# Reading a minibinder interface, mutation by mutation

Our starting design was a 64-residue minibinder that laid two helices and a trailing loop against an XRE family transcriptional regulator. All structures and binding effects here came from computation, not from experiment.

Target sequence: MNETYVKNHTNTFEIKGENIEITTPARFDSKTNKIIDDMELDNQAVKMAQEKYRKKYNYVGPKDIKALRQKWNLTQKQLANIIGWSPSTIALYEVGEIPTKSNNRLLKVLIKDPQAMKDFITESEEQEEL

Starting binder: DREEFEGFLEALRRLAERTNDRRVYRLVEEVAAAPGDALFAYRGVLRAQFYIRRRRREERRRRQ

Backbone model:
Amino acid sequence: MNETYVKNHTNTFEIKGENIEITTPARFDSKTNKIIDDMELDNQAVKMAQEKYRKKYNYVGPKDIKALRQKWNLTQKQLANIIGWSPSTIALYEVGEIPTKSNNRLLKVLIKDPQAMKDFITESEEQEEL
Amino acid sequence: DREEFEGFLEALRRLAERTNDRRVYRLVEEVAAAPGDALFAYRGVLRAQFYIRRRRREERRRRQ
Repeated sequence: MNETYVKNHTNTFEIKGENIEITTPARFDSKTNKIIDDMELDNQAVKMAQEKYRKKYNYVGPKDIKALRQKWNLTQKQLANIIGWSPSTIALYEVGEIPTKSNNRLLKVLIKDPQAMKDFITESEEQEEL
Repeated sequence: DREEFEGFLEALRRLAERTNDRRVYRLVEEVAAAPGDALFAYRGVLRAQFYIRRRRREERRRRQ
């Protein structure tokens, strides 16, 4: 009785005020032919829409942030503390949230320039002592 | 890991407060009920973003 099928469907996502169309597999009810929830397919659709936006405007992505943390052997919380952000901000960016313009620029500097990253680490340690 | 779980759960709570979306609050409850499950928490944040960002065809300008 719960028959479903998968086919490509075009969703529109609003990201930073821009409508992004993405065509991905989605699940449909065989009786009504209406789209139904499928957590994995729906999550993939929004992930791809966010990736499309990041590529279009050259934003830092989740892989870049994970690589930065791994290079410096940091948790999300540790990186957030070094930069002066909440840990949830790093977590959001690693899921695929698009950074603000200023946060994107800062992340690019920290990824590209190890000395800048070292300076941030040193500064964060001095502030914790105060 | 456990620290990632806490980060994702807090991210989800922040999305719920920012949007006041009942579906996102429901996701907060579901994720909180499985403490330490970082993968489920990560998927929950994506699901919330799906709810928040998707625009239905007939509502893009009308649903005000």

On the binder's first helix, F8, A11 and L15 covered a hydrophobic patch formed by target A91, L92 and V95. Its third helix brought Y42, V45 and L46 onto target V95 too, while its loop ran beside the target strand carrying T12 and E14. Mutations always refer to the binder, and each variant was built on the baseline, the best design up to that point.

## E4S, E10M and A11G

Together, E4S, E10M and A11G were expected to reduce affinity sharply. E4 had formed a salt bridge with target R69, E10 had rested on target S88, and A11 on target S88 and L92. The variant had no reliable pose. Glycine can destabilize a helix, but we could not single out a cause.

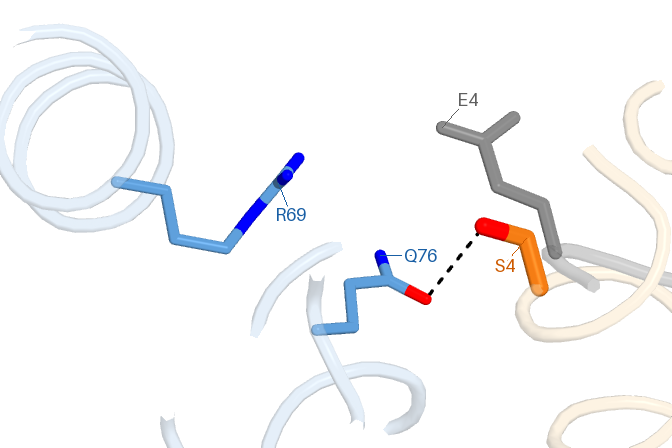
E4S near target R69 and Q76, with the old side chain gray, the new one orange and target residues blue. Dashes in these pictures mark polar contacts in a single prediction; the text counts only contacts that most of the models share.

## L15M

L15M alone brought a large predicted reduction in affinity. Leucine had packed against target L92, and with methionine the binder could not be placed with confidence. Both are hydrophobic, so leucine's branched shape probably mattered.

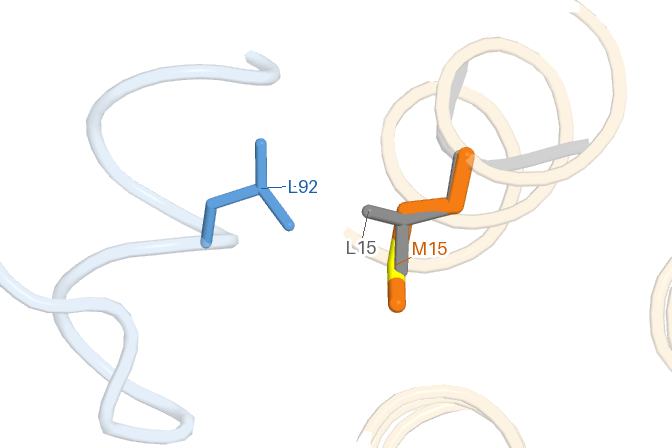
L15M beside target L92, with the variant laid onto the earlier pose.

## Y51F

Y51F was expected to enhance affinity, and it became the baseline. Tyrosine had only grazed target D37, and phenylalanine, lacking the hydroxyl, made no persistent target contact. Binder L46 gained packing on target K47, but the contacts offered no clear explanation.

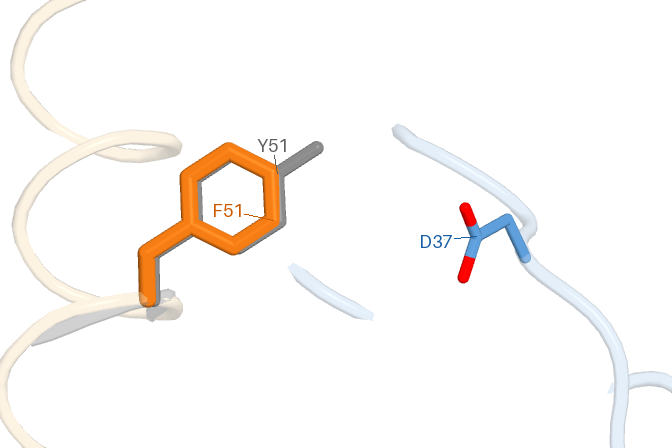
Y51F near target D37.

## E3D

With E3D, expected affinity was enhanced, so we carried it forward. Glutamate had hydrogen-bonded to target T75 and the backbone of target K77. Aspartate lost the T75 bond but still packed there, and it bonded to the backbone of both target Q76 and K77. The shorter acid may have suited those backbone groups, even though binder E4 now sat near the like-charged target E94.

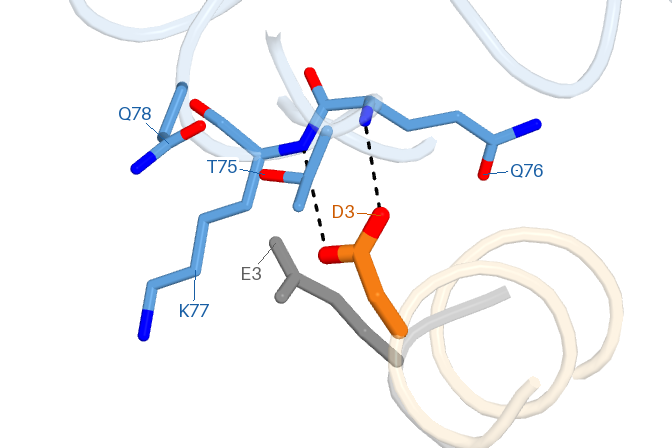
E3D beside target T75, Q76, K77 and Q78.

## L15A, L46Y and R55Y

Combining L15A, L46Y and R55Y was expected to reduce affinity greatly. No dependable pose emerged. L15 had covered target L92, L46 had nestled among target N43, V46, K47 and V95, and R55 had formed a salt bridge with target E14. Shrinking one leucine, enlarging the other or removing the charge could each have contributed.

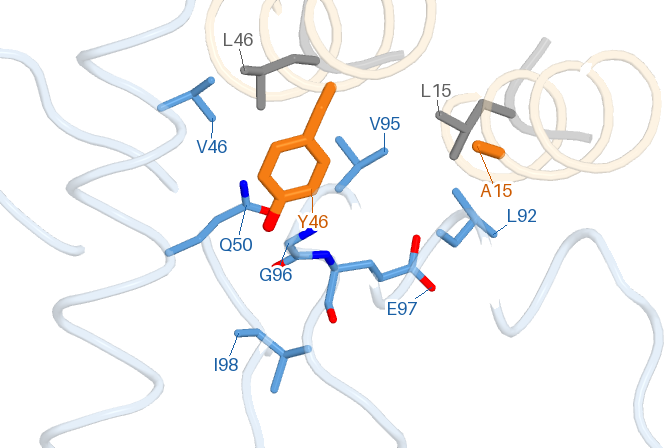
L46Y and L15A, laid onto the earlier pose, near target V46, Q50, L92, V95 and E97.

## E10R, R14E and L46I

For E10R, R14E and L46I, the prediction was a steep reduction in affinity. R10 added packing on target P87. However, R14 had hydrogen-bonded to target S86, S88 and T89, and glutamate reached only S88. Isoleucine, which branches closer to the backbone than leucine, lost target V46 and V95. Either loss might have mattered.

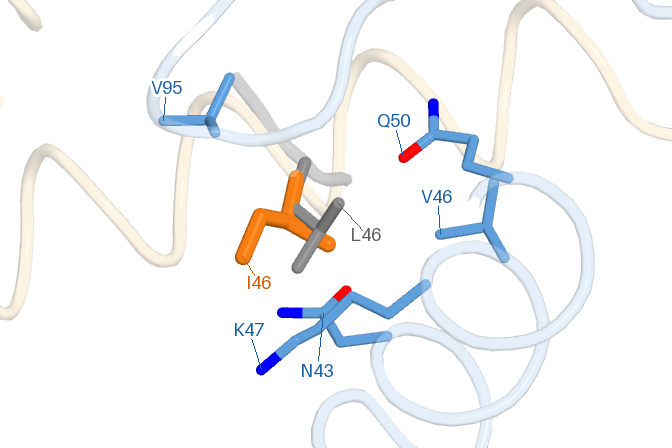
L46I among target N43, V46, K47, Q50 and V95.

## R54F

R54F was expected to reduce affinity by a wide margin. Arginine had packed on target F13, and phenylalanine kept that contact while adding target N11. The contacts did not explain this result, a reminder that touching more of the target need not help.

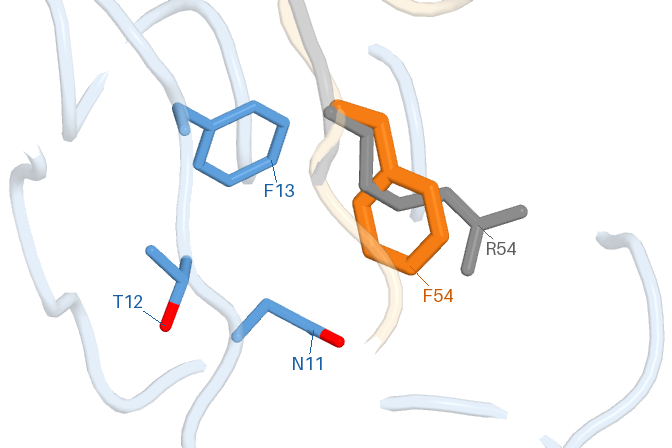
R54F beside target N11, T12 and F13.

## D3F, R18Q and L46F

A large reduction in expected affinity followed D3F, R18Q and L46F. F3 still touched target T75 but lost the bonds to the target backbone, and neutral Q18 gave up the salt bridge with target E97. F46 kept leucine's partners. The missing polar contacts were plausible causes, though none was tested alone.

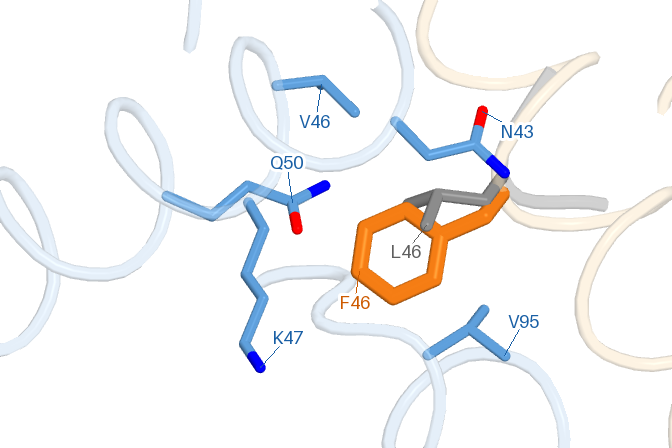
L46F among target N43, V46, K47, Q50 and V95.

## R60H

R60H left expected affinity essentially unchanged, and we kept the baseline. Arginine had leaned on target T12, whereas histidine found no lasting partner. That contact near the binder's end was apparently dispensable.

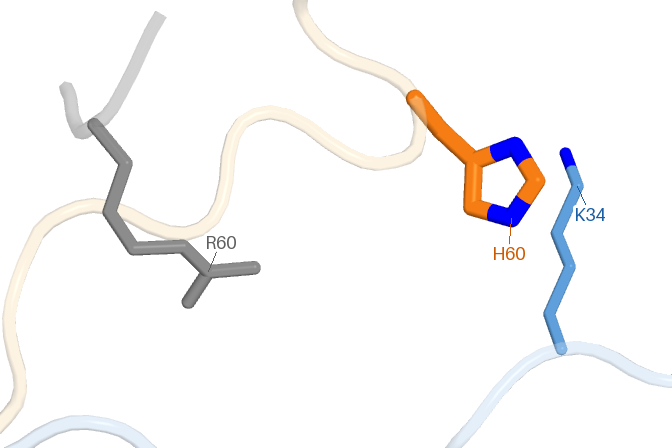
R60H with target K34, the old binder laid onto the new pose.

## Q49E

Q49E was expected to reduce affinity substantially. Glutamine had hydrogen-bonded to target Q50, while glutamate lost that bond and put a negative charge near target E97. Binder R53 also lost its bond to target Q50, and binder L46 left target V46. Charge repulsion probably unsettled this region.

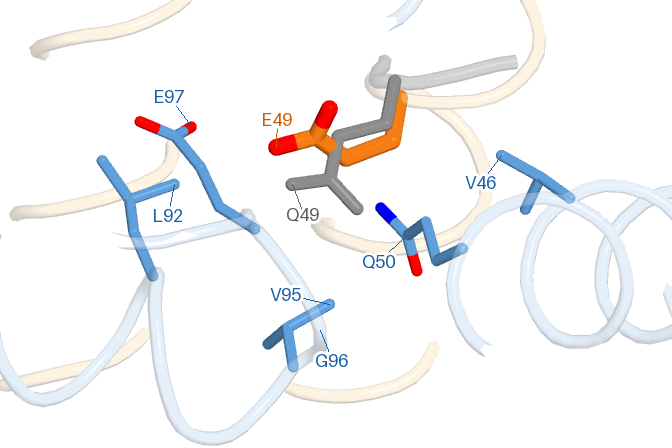
Q49E near target V46, Q50, L92, V95, G96 and E97.

## E10D, L15F and R47K

Expected affinity was greatly reduced by E10D, L15F and R47K. The baseline had E10 on target S88, L15 on target L92, and R47 in salt bridges with target D37 and D42. The variant's pose was too uncertain to read. Once more, replacing L15 coincided with that uncertainty, although here it was not isolated.

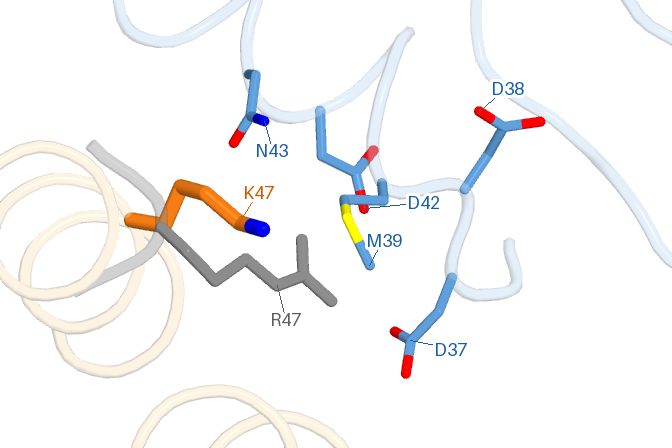
R47K near target D37, D38, M39, D42 and N43.

## R18Y, R47K and R55L

The combination of R18Y, R47K and R55L was expected to reduce affinity severely. Lysine preserved the salt bridges with target D37 and D42. In contrast, Y18 lost target E97, and L55 lost both the salt bridge with target E14 and the backbone pairing with target T12. Removing positive charges opposite target acids seemed the likelier problem.

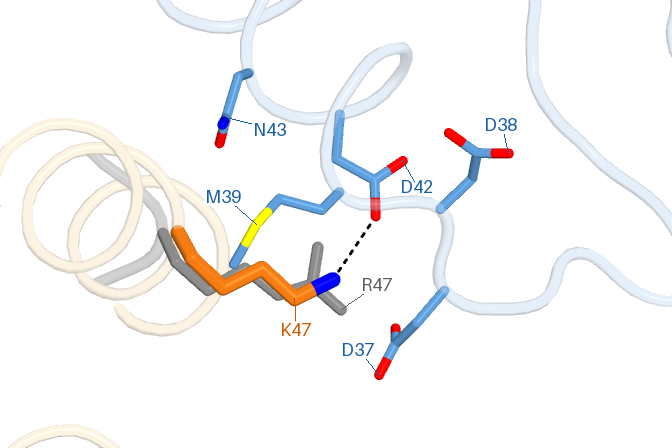
R47K beside target D37, D38, M39, D42 and N43.

## Y42M

Y42M gave a large reduction in predicted affinity. Both residues packed on target V95, but with methionine, binder D3 slipped off target T75 and Q76, and binder L46 off target V46. Perhaps the broad, rigid ring had helped hold the binder in position.

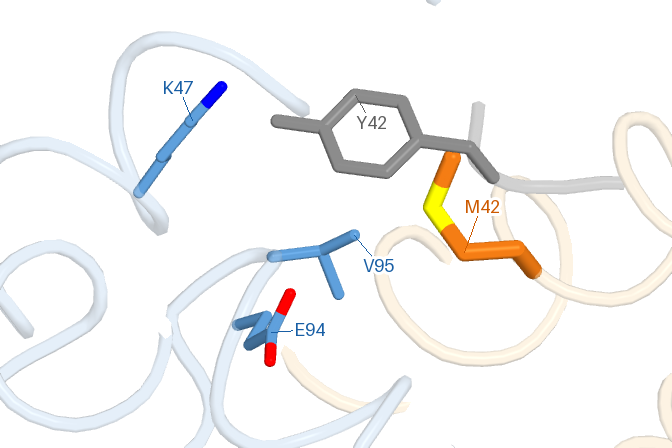
Y42M near target K47, E94 and V95.

## F8M

F8M was expected to reduce affinity considerably. Phenylalanine had spanned target A91 and V95, whereas methionine touched only V95, and binder D3 lost contacts as well. Covering both target residues seemed to call for a ring.

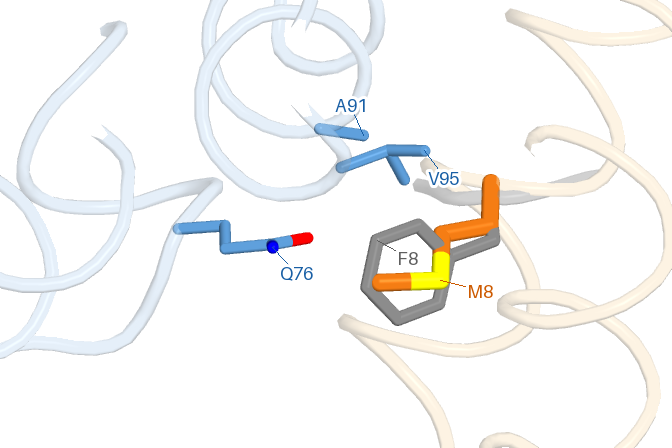
F8M near target Q76, A91 and V95.

## R14N

With R14N, affinity was expected to be reduced. Arginine had packed on target L92 while hydrogen-bonding to target S86, S88 and T89. Asparagine kept only the S88 bond, as glutamate had earlier, which suggested that this cluster of hydroxyls needed arginine's reach and multiple donors.

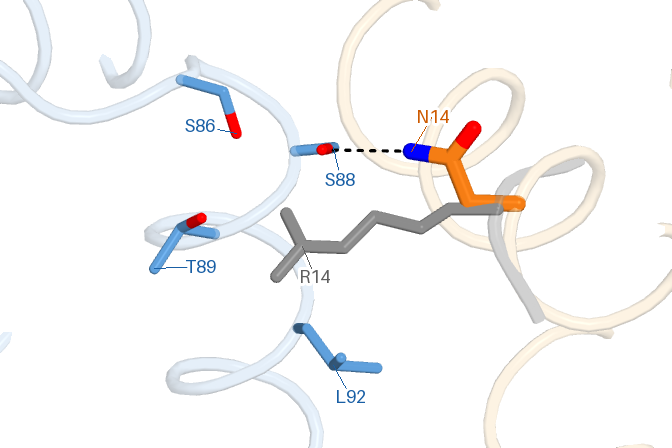
R14N beside target S86, S88, T89 and L92.

## F8Y, Q49M and E58R

Together, F8Y, Q49M and E58R were expected to enhance affinity, and this variant became the baseline. Y8 kept the ring on target A91 and V95 and added a hydrogen bond to target Q76, while binder D3 lost its bond to that residue's backbone. M49 traded the bond with target Q50 for packing on target V95 and E97, with no charge to repel. Position 58 had no stable target contact before or after. The new contacts plausibly helped, but we could not divide the credit.

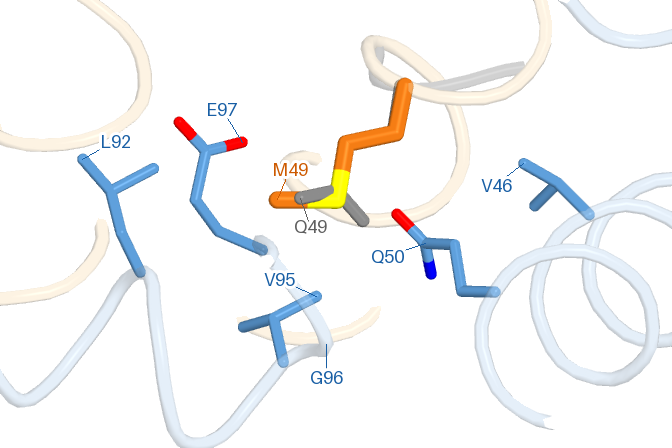
Q49M near target V46, Q50, L92, V95, G96 and E97.

## What this target wants from a binder

The best design carried E3D, F8Y, Q49M, Y51F and E58R. It had a confidently modelled interface and was expected to have far greater affinity than the start.

Final binder: DRDEFEGYLEALRRLAERTNDRRVYRLVEEVAAAPGDALFAYRGVLRAMFFIRRRRRRERRRRQ

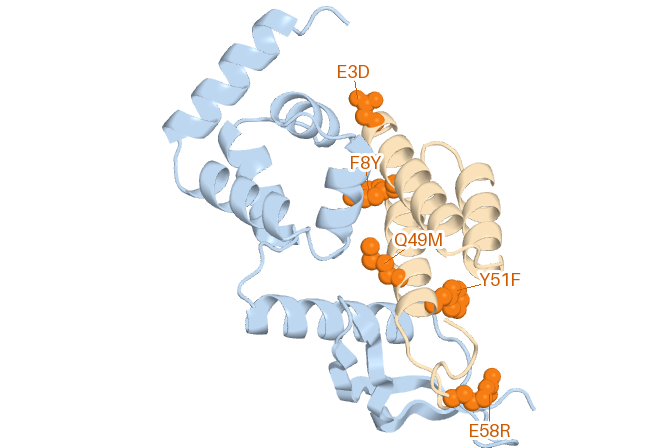
The final complex, target pale blue and binder pale orange, with side chains that differ from the start as orange spheres.

The predictions favored close hydrophobic cover over target A91, L92 and V95. On the binder, that meant aromatic rings at 8 and 42 and leucine at 15. Leucine at 46 and methionine at 49 also served, though their replacements or gains were seen only in combinations, apart from the unfavorable Q49E.

Around that core, they favored binder R14 against the target's hydroxyls and positive side chains facing its acids: R18 and R53 at target E97, R47 at target D37 and D42, and R55 at target E14. The best design also kept F50 on target F13 and backbone pairing with the target strand. At the margins, aspartate was preferred at binder position 3 and phenylalanine at 51, while 60 tolerated histidine.

The changes to avoid, by these predictions, were methionine at binder positions 8, 15 or 42, a shorter side chain at 14, phenylalanine at 54, and a negative charge at 49 beside target E97.